# Minibinder variants against a bacterial LSM domain-containing protein

The target is a bacterial LSM domain-containing protein: MQETARTYKRDFRNITLRTTDGSTIRGRVNLGVKERVSDLFTRSEQPFIILTDASLRDGIGKVLFINKAHIVWAEPED

The starting minibinder is: SMKVSATLKGDIYVVTIEYVDRDGNERTINAKVAAKGITPKNLKAPAKMLAEEVGIEVELEQIPSDDPNIVKFRVLKQRFLPQ

A model of the two together, with the target as the first chain:
Amino acid sequence: MQETARTYKRDFRNITLRTTDGSTIRGRVNLGVKERVSDLFTRSEQPFIILTDASLRDGIGKVLFINKAHIVWAEPED
Amino acid sequence: SMKVSATLKGDIYVVTIEYVDRDGNERTINAKVAAKGITPKNLKAPAKMLAEEVGIEVELEQIPSDDPNIVKFRVLKQRFLPQ
């Protein structure tokens, strides 16, 4: 099993998520060293994604944990 | 000096970490997680993730709370992640 080094890296990527409740949420994900956005979704041991600066109905700039089981699709933004 | 807790507010938990950053400044970060399907035992992983988001690796132990809406954690270990 390949072990992943844990580092503090601030490589933020914008992302849009569609959730099973019909919501669309925009925010940022923080990628680690050599990590791709797709890796956040494929790692099975982590059930959540953290979004920062998330746009949601009750405010902007929130930090949210999104349950990966409730994500219909994810779209990286350029 | 790190404090980690989660508070049930309506249909969400608000996970809160109070910490001292690498420069010695006191900081607070909050994150929301939907409470549906979440038990207090499930909040350790989100709390660890939030600490790592601000550059701190932690080991946490859930501890008893007098308030049923509050989940408290003891910080067993903490260290700054390498940059």

Every structure and effect described here comes from a computed model of the interface, not from measurement.

## The surface around target Phe48 and Phe65

Round 1 changes binder valine 33 to phenylalanine, isoleucine 38 to leucine and glutamate 57 to methionine. Val33, on strand 3, rests against target Phe48 and Phe65, loop residue Ile38 grazes Phe48, and Glu57 has no lasting contact. Predicted affinity decreases sharply, so the start remains the running best. The variant has no reliable placement on the target, perhaps because a ring at 33 crowds the two target rings.

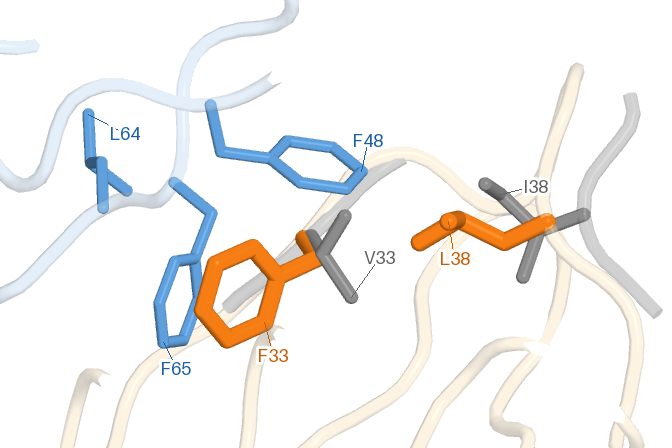
Valine 33 to phenylalanine and isoleucine 38 to leucine, overlaid on the earlier pose, with old side chains gray, new ones orange and target Phe48, Leu64 and Phe65 blue. Throughout, dashed lines are the polar contacts of just the one model drawn; the text goes by what most predictions agree on, which may be fewer bonds.

Round 2 changes proline 46 to leucine in binder helix 1, where the proline lies against target Phe48 and Phe65. The modelled interface improves greatly, and this becomes the running best. Leu46 meets the same rings, while binder Ile38 settles onto Phe48 and binder Met49 leaves Phe65. Leucine probably covers the aromatic surface better, and it supplies the backbone NH that proline cannot offer a helix.

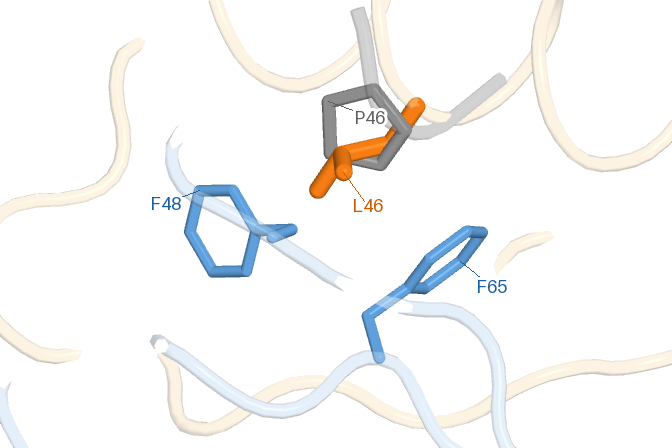
Proline 46 to leucine, beside target Phe48 and Phe65.

## Binder strand 3 near target Val63

Round 3 changes isoleucine 29 to valine, at a strand position with no consistent target contact. Predicted affinity holds about level, and the change is not kept. Val29 also stays out of the interface, so the missing methyl group seems to matter little.

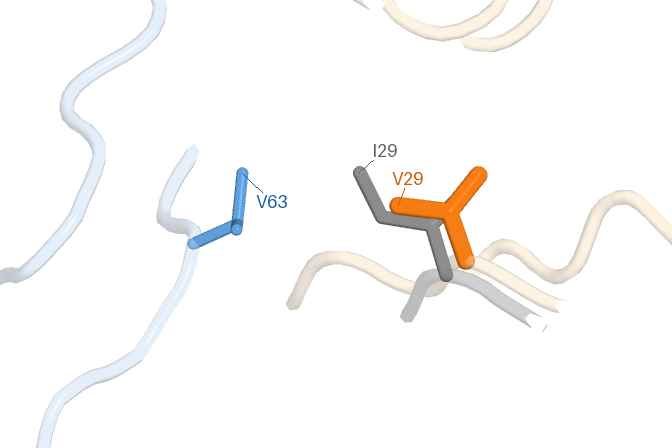
Isoleucine 29 to valine, with target Val63.

Round 4 changes asparagine 30 to glutamate, where the asparagine only brushes target Val63. This is computed to be roughly neutral, and the running best stands. Glu30 brushes Val63 too, and its charge apparently finds no partner.

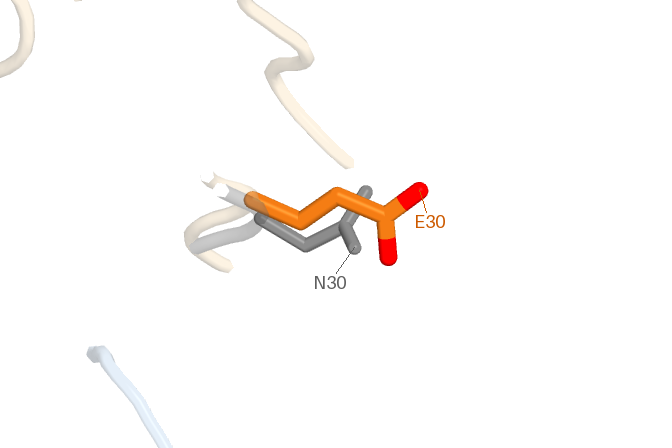
Asparagine 30 to glutamate, with no target residue near enough to draw.

## The helix, the paired strand and the tail

Round 5 changes valine 15 to tyrosine, leucine 50 to methionine, glutamate 53 to lysine and leucine 81 to phenylalanine. Val15 contacts target Phe65, Leu50 skims Ile50, Val63 and Phe65, Glu53 lies on Ile50 and Thr52, and Leu81, in the binder's tail, covers the target loop of Arg6, Thr7 and Tyr8. The modelled interface deteriorates severely. No dependable complex remains to inspect, though added bulk at 15 and the reversed charge at 53 are plausible causes.

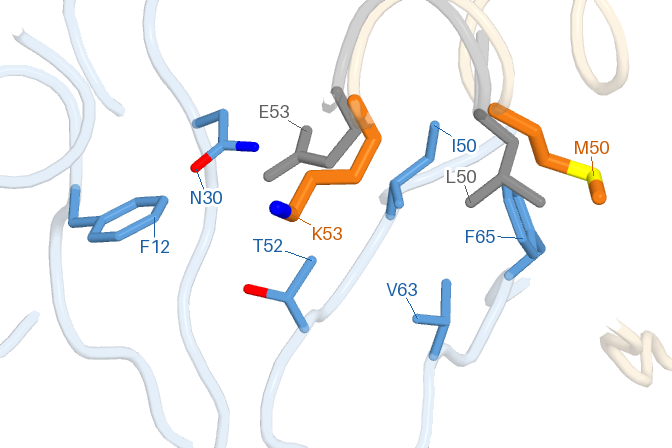
Glutamate 53 to lysine and leucine 50 to methionine, near target Ile50, Thr52, Val63 and Phe65.

Round 6 changes serine 1 to glycine, methionine 49 to leucine, glutamate 52 to asparagine and proline 82 to asparagine. Ser1 has no regular partner, and Met49 spans target Gln46, Ile49 and Ile50. Glu52 forms a salt bridge with target Arg6, while Pro82 touches Thr7 and shares a backbone hydrogen bond with Tyr8. Predicted affinity decreases. Leu49 now meets target Ile50 and Phe65, and Asn52 gains a backbone hydrogen bond with Tyr8, but Asn82 hardly reaches Tyr8. Target Arg6 loses both the salt bridge and binder Leu81, so a looser hold on the loop may contribute.

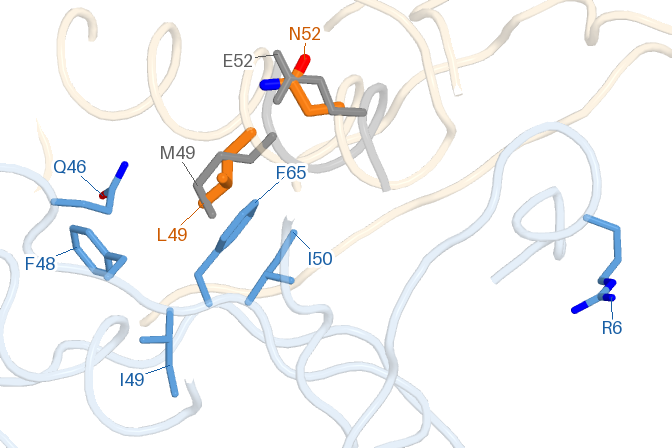
Methionine 49 to leucine and glutamate 52 to asparagine, with target Arg6, Gln46, Ile50 and Phe65.

Round 7 changes alanine 31 to tryptophan, valine 33 to methionine and valine 54 to tryptophan. Ala31 sits against target Val63 and Phe65, Val33 against Phe48 and Phe65, and Val54 at the fringe of Tyr8. The set is computed to be strongly unfavorable, with no clear binding arrangement. All three side chains grow, and the paired strands probably lack room for those at 31 and 33.

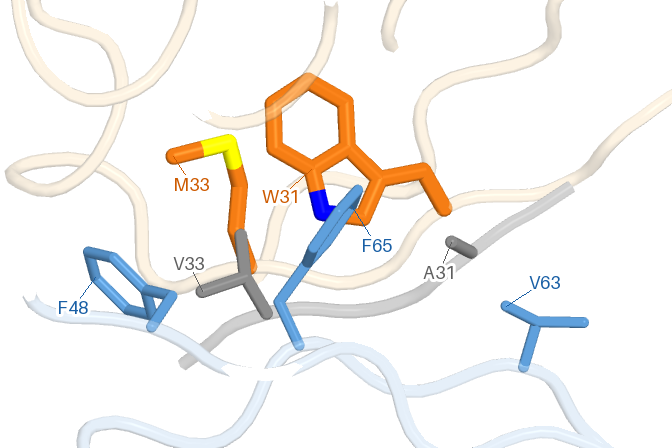
Alanine 31 to tryptophan and valine 33 to methionine, overlaid on the earlier pose with target Phe48, Val63 and Phe65.

Round 8 changes lysine 32 to isoleucine, leucine 46 to threonine and methionine 49 to tyrosine. Lys32 pairs its backbone with target Val63 and Phe65, close to the like charge of Lys62. Leu46 covers target Phe48 and Phe65, and Met49 covers Gln46, Ile49 and Ile50. Predicted affinity decreases steeply, and the binder's position becomes uncertain. Threonine, small and polar, may be a poor substitute at 46, but its effect is not isolated.

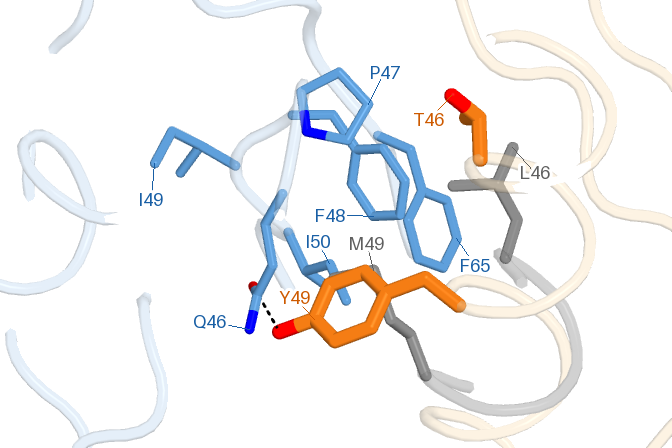
Methionine 49 to tyrosine and leucine 46 to threonine, facing target Gln46, Phe48, Ile50 and Phe65.

Round 9 changes only leucine 81 to arginine, where the leucine lies along target Arg6, Thr7 and Tyr8. The modelled interface deteriorates. Arg81 retains just Arg6, which suggests a cost from lost packing and possibly from bringing two positive charges together.

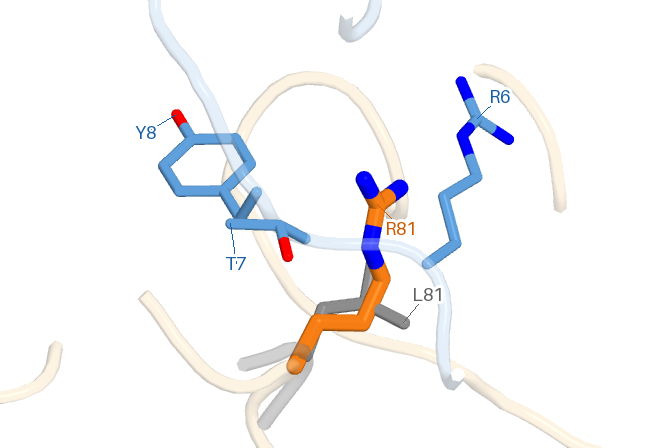
Leucine 81 to arginine, alongside target Arg6, Thr7 and Tyr8.

Round 10 changes asparagine 30 to valine, lysine 32 to glutamine, methionine 49 to isoleucine and leucine 81 to tyrosine. In that order, the old residues graze target Val63, pair with its strand near Lys62, span Gln46, Ile49 and Ile50, and cover Arg6 through Tyr8. The combination is computed to be unfavorable. Gln32 keeps the pairing without the repulsion, but Ile49 shifts to target Ile50 and Phe65, and Tyr81 holds only Arg6. Binder Val15 and Glu53 also lose target Phe65 and Thr52, respectively, so reduced packing is the likely cost.

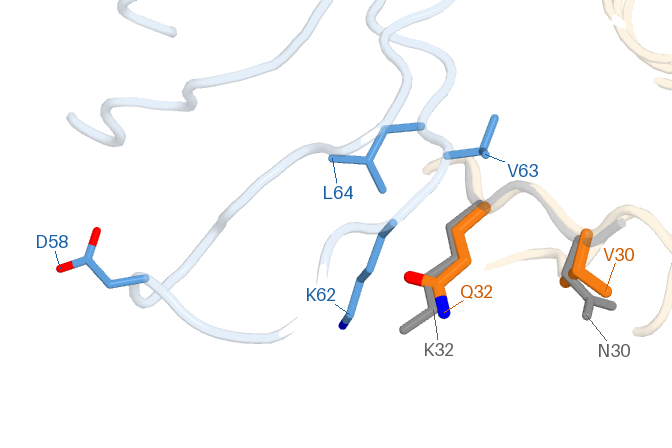
Lysine 32 to glutamine and asparagine 30 to valine, with target Asp58, Lys62, Val63 and Leu64.

Round 11 changes arginine 22 to methionine, alanine 31 to leucine, valine 54 to leucine and leucine 81 to methionine. Arg22 and Val54 lightly touch target Tyr8, Ala31 meets Val63 and Phe65, and Leu81 lines Arg6 through Tyr8. A large decrease in predicted affinity follows, without a trustworthy bound structure. As in round 7, crowding at 31 is one candidate explanation.

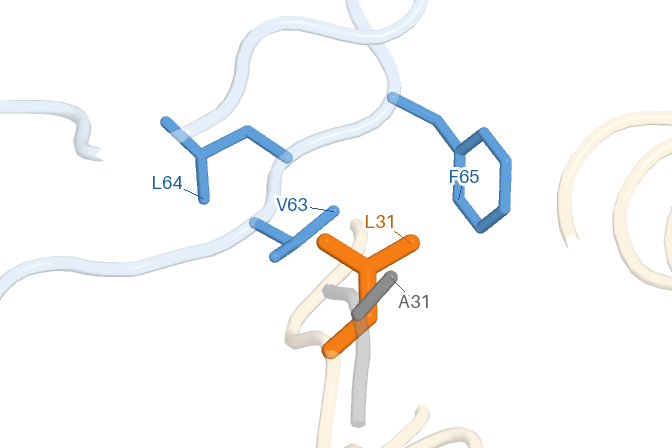
Alanine 31 to leucine, overlaid on the earlier pose with target Val63, Leu64 and Phe65.

Round 12 changes lysine 32 to glutamine, isoleucine 38 to phenylalanine, glutamate 53 to aspartate and leucine 81 to phenylalanine. Lys32 pairs with the target strand, Ile38 contacts target Phe48, Glu53 reaches Ile50 and Thr52, and Leu81 follows Arg6 through Tyr8. The modelled interface deteriorates badly. The complex is too uncertain for contacts to explain why.

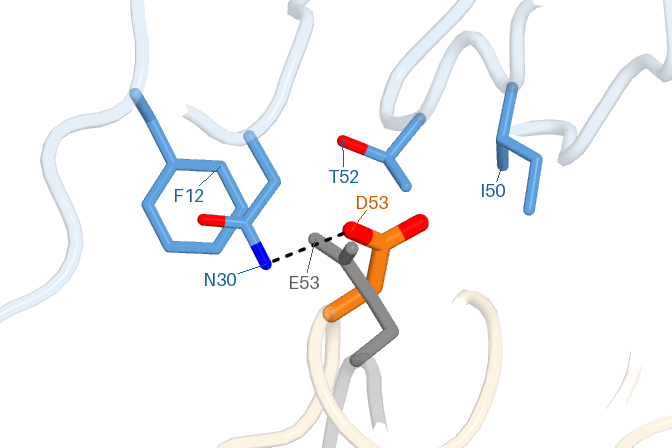
Glutamate 53 to aspartate, near target Phe12, Asn30, Ile50 and Thr52.

## The rim around target Pro47 and Lys62

Round 13 changes alanine 31 to glycine, alanine 45 to methionine and proline 82 to valine. Ala31 contacts target Val63 and Phe65, helix residue Ala45 has no stable contact, and Pro82 engages Thr7 and Tyr8. Predicted affinity increases, and all three changes join Leu46 in the running best. Met45 reaches target Gln46 and Pro47, while binder Asn42, Leu50 and Gln83 pick up target Phe48, Phe65 and Tyr8, respectively. Gly31 and Val82 make only faint contact, so the long methionine is the likeliest contributor, although it is not tested alone.

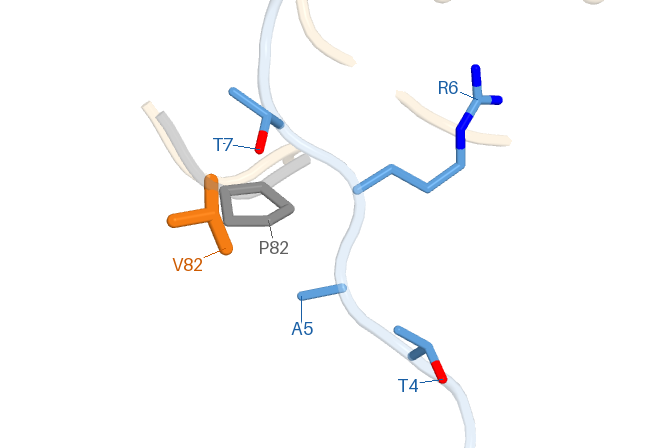
Proline 82 to valine, beside target Thr4, Ala5, Arg6 and Thr7.

Round 14 changes isoleucine 38 to valine, asparagine 42 to isoleucine and leucine 46 to valine. All three old residues touch target Phe48, and Leu46 also touches Phe65. The result is computed to be highly unfavorable. Ile42 and Val46 keep those partners, but Val38 falls out of contact, and binder Val15, Met45 and Glu53 lose some packing. Shorter side chains at 38 and 46 probably underfill the space around the rings, and valine suits a helix less well than leucine.

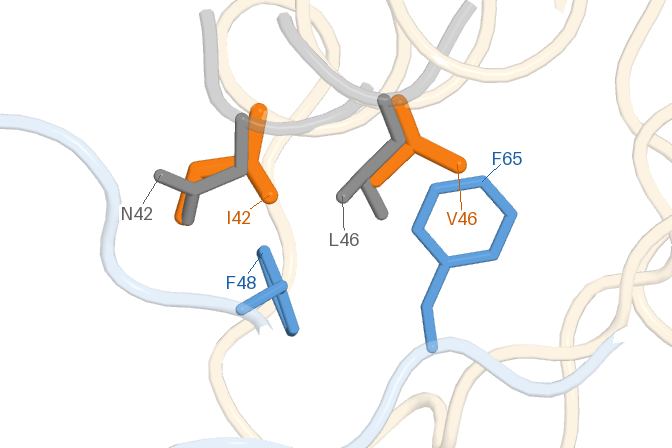
Leucine 46 to valine and asparagine 42 to isoleucine, against target Phe48 and Phe65.

Round 15 changes glycine 31 to alanine, lysine 32 to glutamate, asparagine 42 to isoleucine and valine 82 to glutamate. Gly31 skims target Val63 and Phe65, Lys32 pairs with them beside Lys62, Asn42 rests on Phe48, and Val82 grazes Tyr8. The modelled interface improves, and all four changes carry forward. Glu32 keeps the pairing and forms a salt bridge with target Lys62, while Ile42 offers Phe48 a nonpolar neighbor. Ala31 restores its packing, and Glu82 recovers the backbone bond to target Tyr8. Turning repulsion into attraction plausibly helps, but the credit cannot be divided.

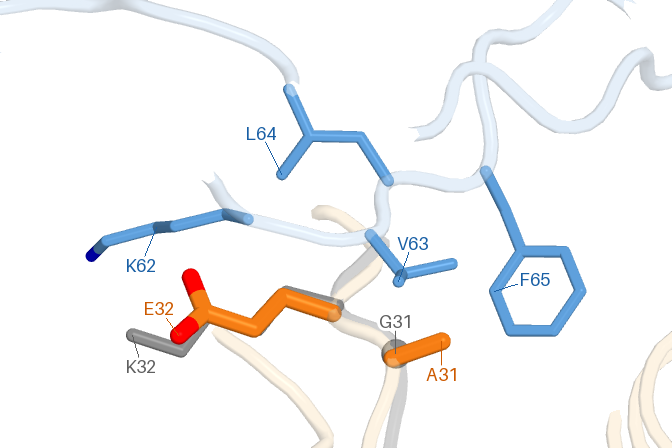
Lysine 32 to glutamate and glycine 31 to alanine, with target Lys62, Val63, Leu64 and Phe65.

## The strand edge and the far end of the helix

Round 16 changes asparagine 30 to valine alone, at the margin of target Val63. Predicted affinity is essentially unchanged, so Asn30 stays. Val30 is equally peripheral. The salt bridge from binder Glu52 to target Arg6 disappears, suggesting that it is not crucial by itself.

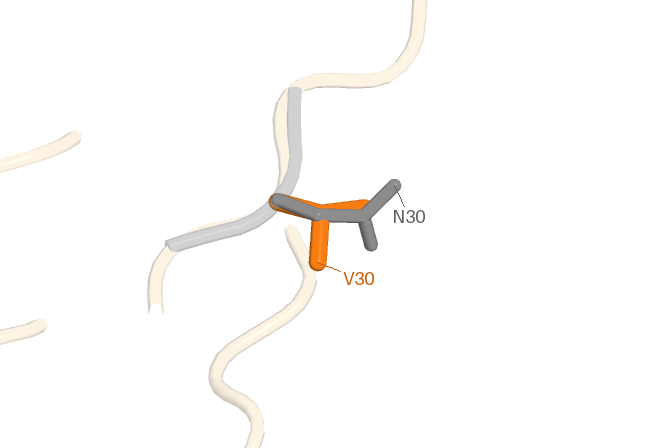
Asparagine 30 to valine, with no target residue within drawing range.

Round 17 changes glycine 55 to tyrosine, in a binder loop that just reaches target Tyr8. This is computed to be unfavorable. Tyr55 finds target Arg10, but binder Leu81 and Glu82 lose their hold on Tyr8, and the Glu52 salt bridge opens. The ring may displace the tail, or the loop may need glycine's flexibility.

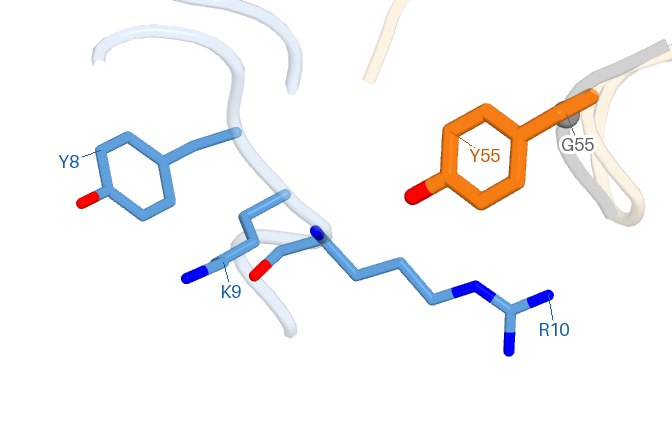
Glycine 55 to tyrosine, near target Tyr8, Lys9 and Arg10.

Round 18 changes leucine 46 to valine, leucine 50 to glycine and glutamate 53 to valine. Leu46 covers target Phe48 and Phe65, Leu50 meets Phe65, and Glu53 spans target Asn30, Ile50 and Thr52. Predicted affinity decreases greatly. Val46 still meets both rings, but Gly50 scarcely reaches Phe65 and Val53 keeps only Ile50. Together the changes likely thin the binding face and destabilize the helix.

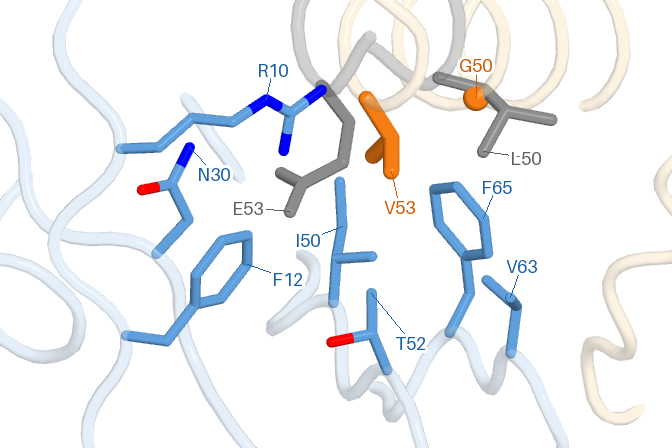
Glutamate 53 to valine and leucine 50 to glycine, facing target Asn30, Ile50, Thr52 and Phe65.

## What this target wants from a binder

The best design overall comes from round 15, with predicted affinity far above the start. It differs by Glu32, Ile42, Met45, Leu46 and Glu82: SMKVSATLKGDIYVVTIEYVDRDGNERTINAEVAAKGITPKILKMLAKMLAEEVGIEVELEQIPSDDPNIVKFRVLKQRFLEQ

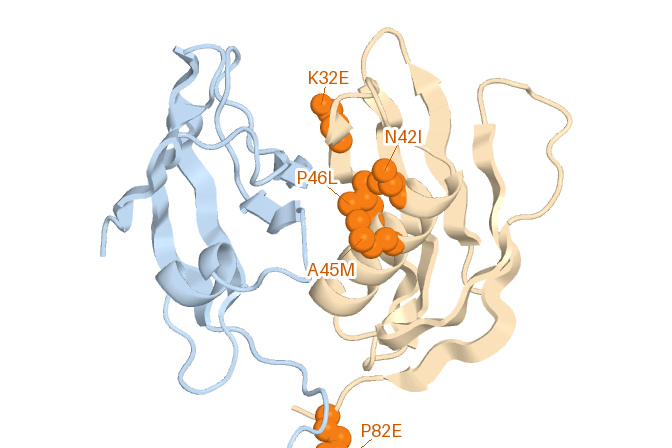
The whole final complex, with the target pale blue, the binder pale orange and side chains that differ from the start as orange spheres.

The predictions favor a closely fitted nonpolar cover over target Phe48 and Phe65, built from binder Val15, Ala31, Val33, Ile38, Ile42, Met45, Leu46, Met49 and Leu50. Leucine at 46 has the clearest support, because its large gain comes from a single change.

Around that core, they favor backbone pairing with target Val63 and Phe65, a glutamate at binder position 32 facing target Lys62, and binder Glu53 reaching target Ile50 and Thr52. In the tail, they favor Leu81 lying along target Arg6 through Tyr8. Binder positions 29 and 30 tolerate the changes tried.

The models disfavor arginine at 81 and tyrosine at 55. With less certainty, since those changes come in groups, they also argue against bulky residues at 31 and 33 and against shortening the side chains at 38, 46, 50 and 53.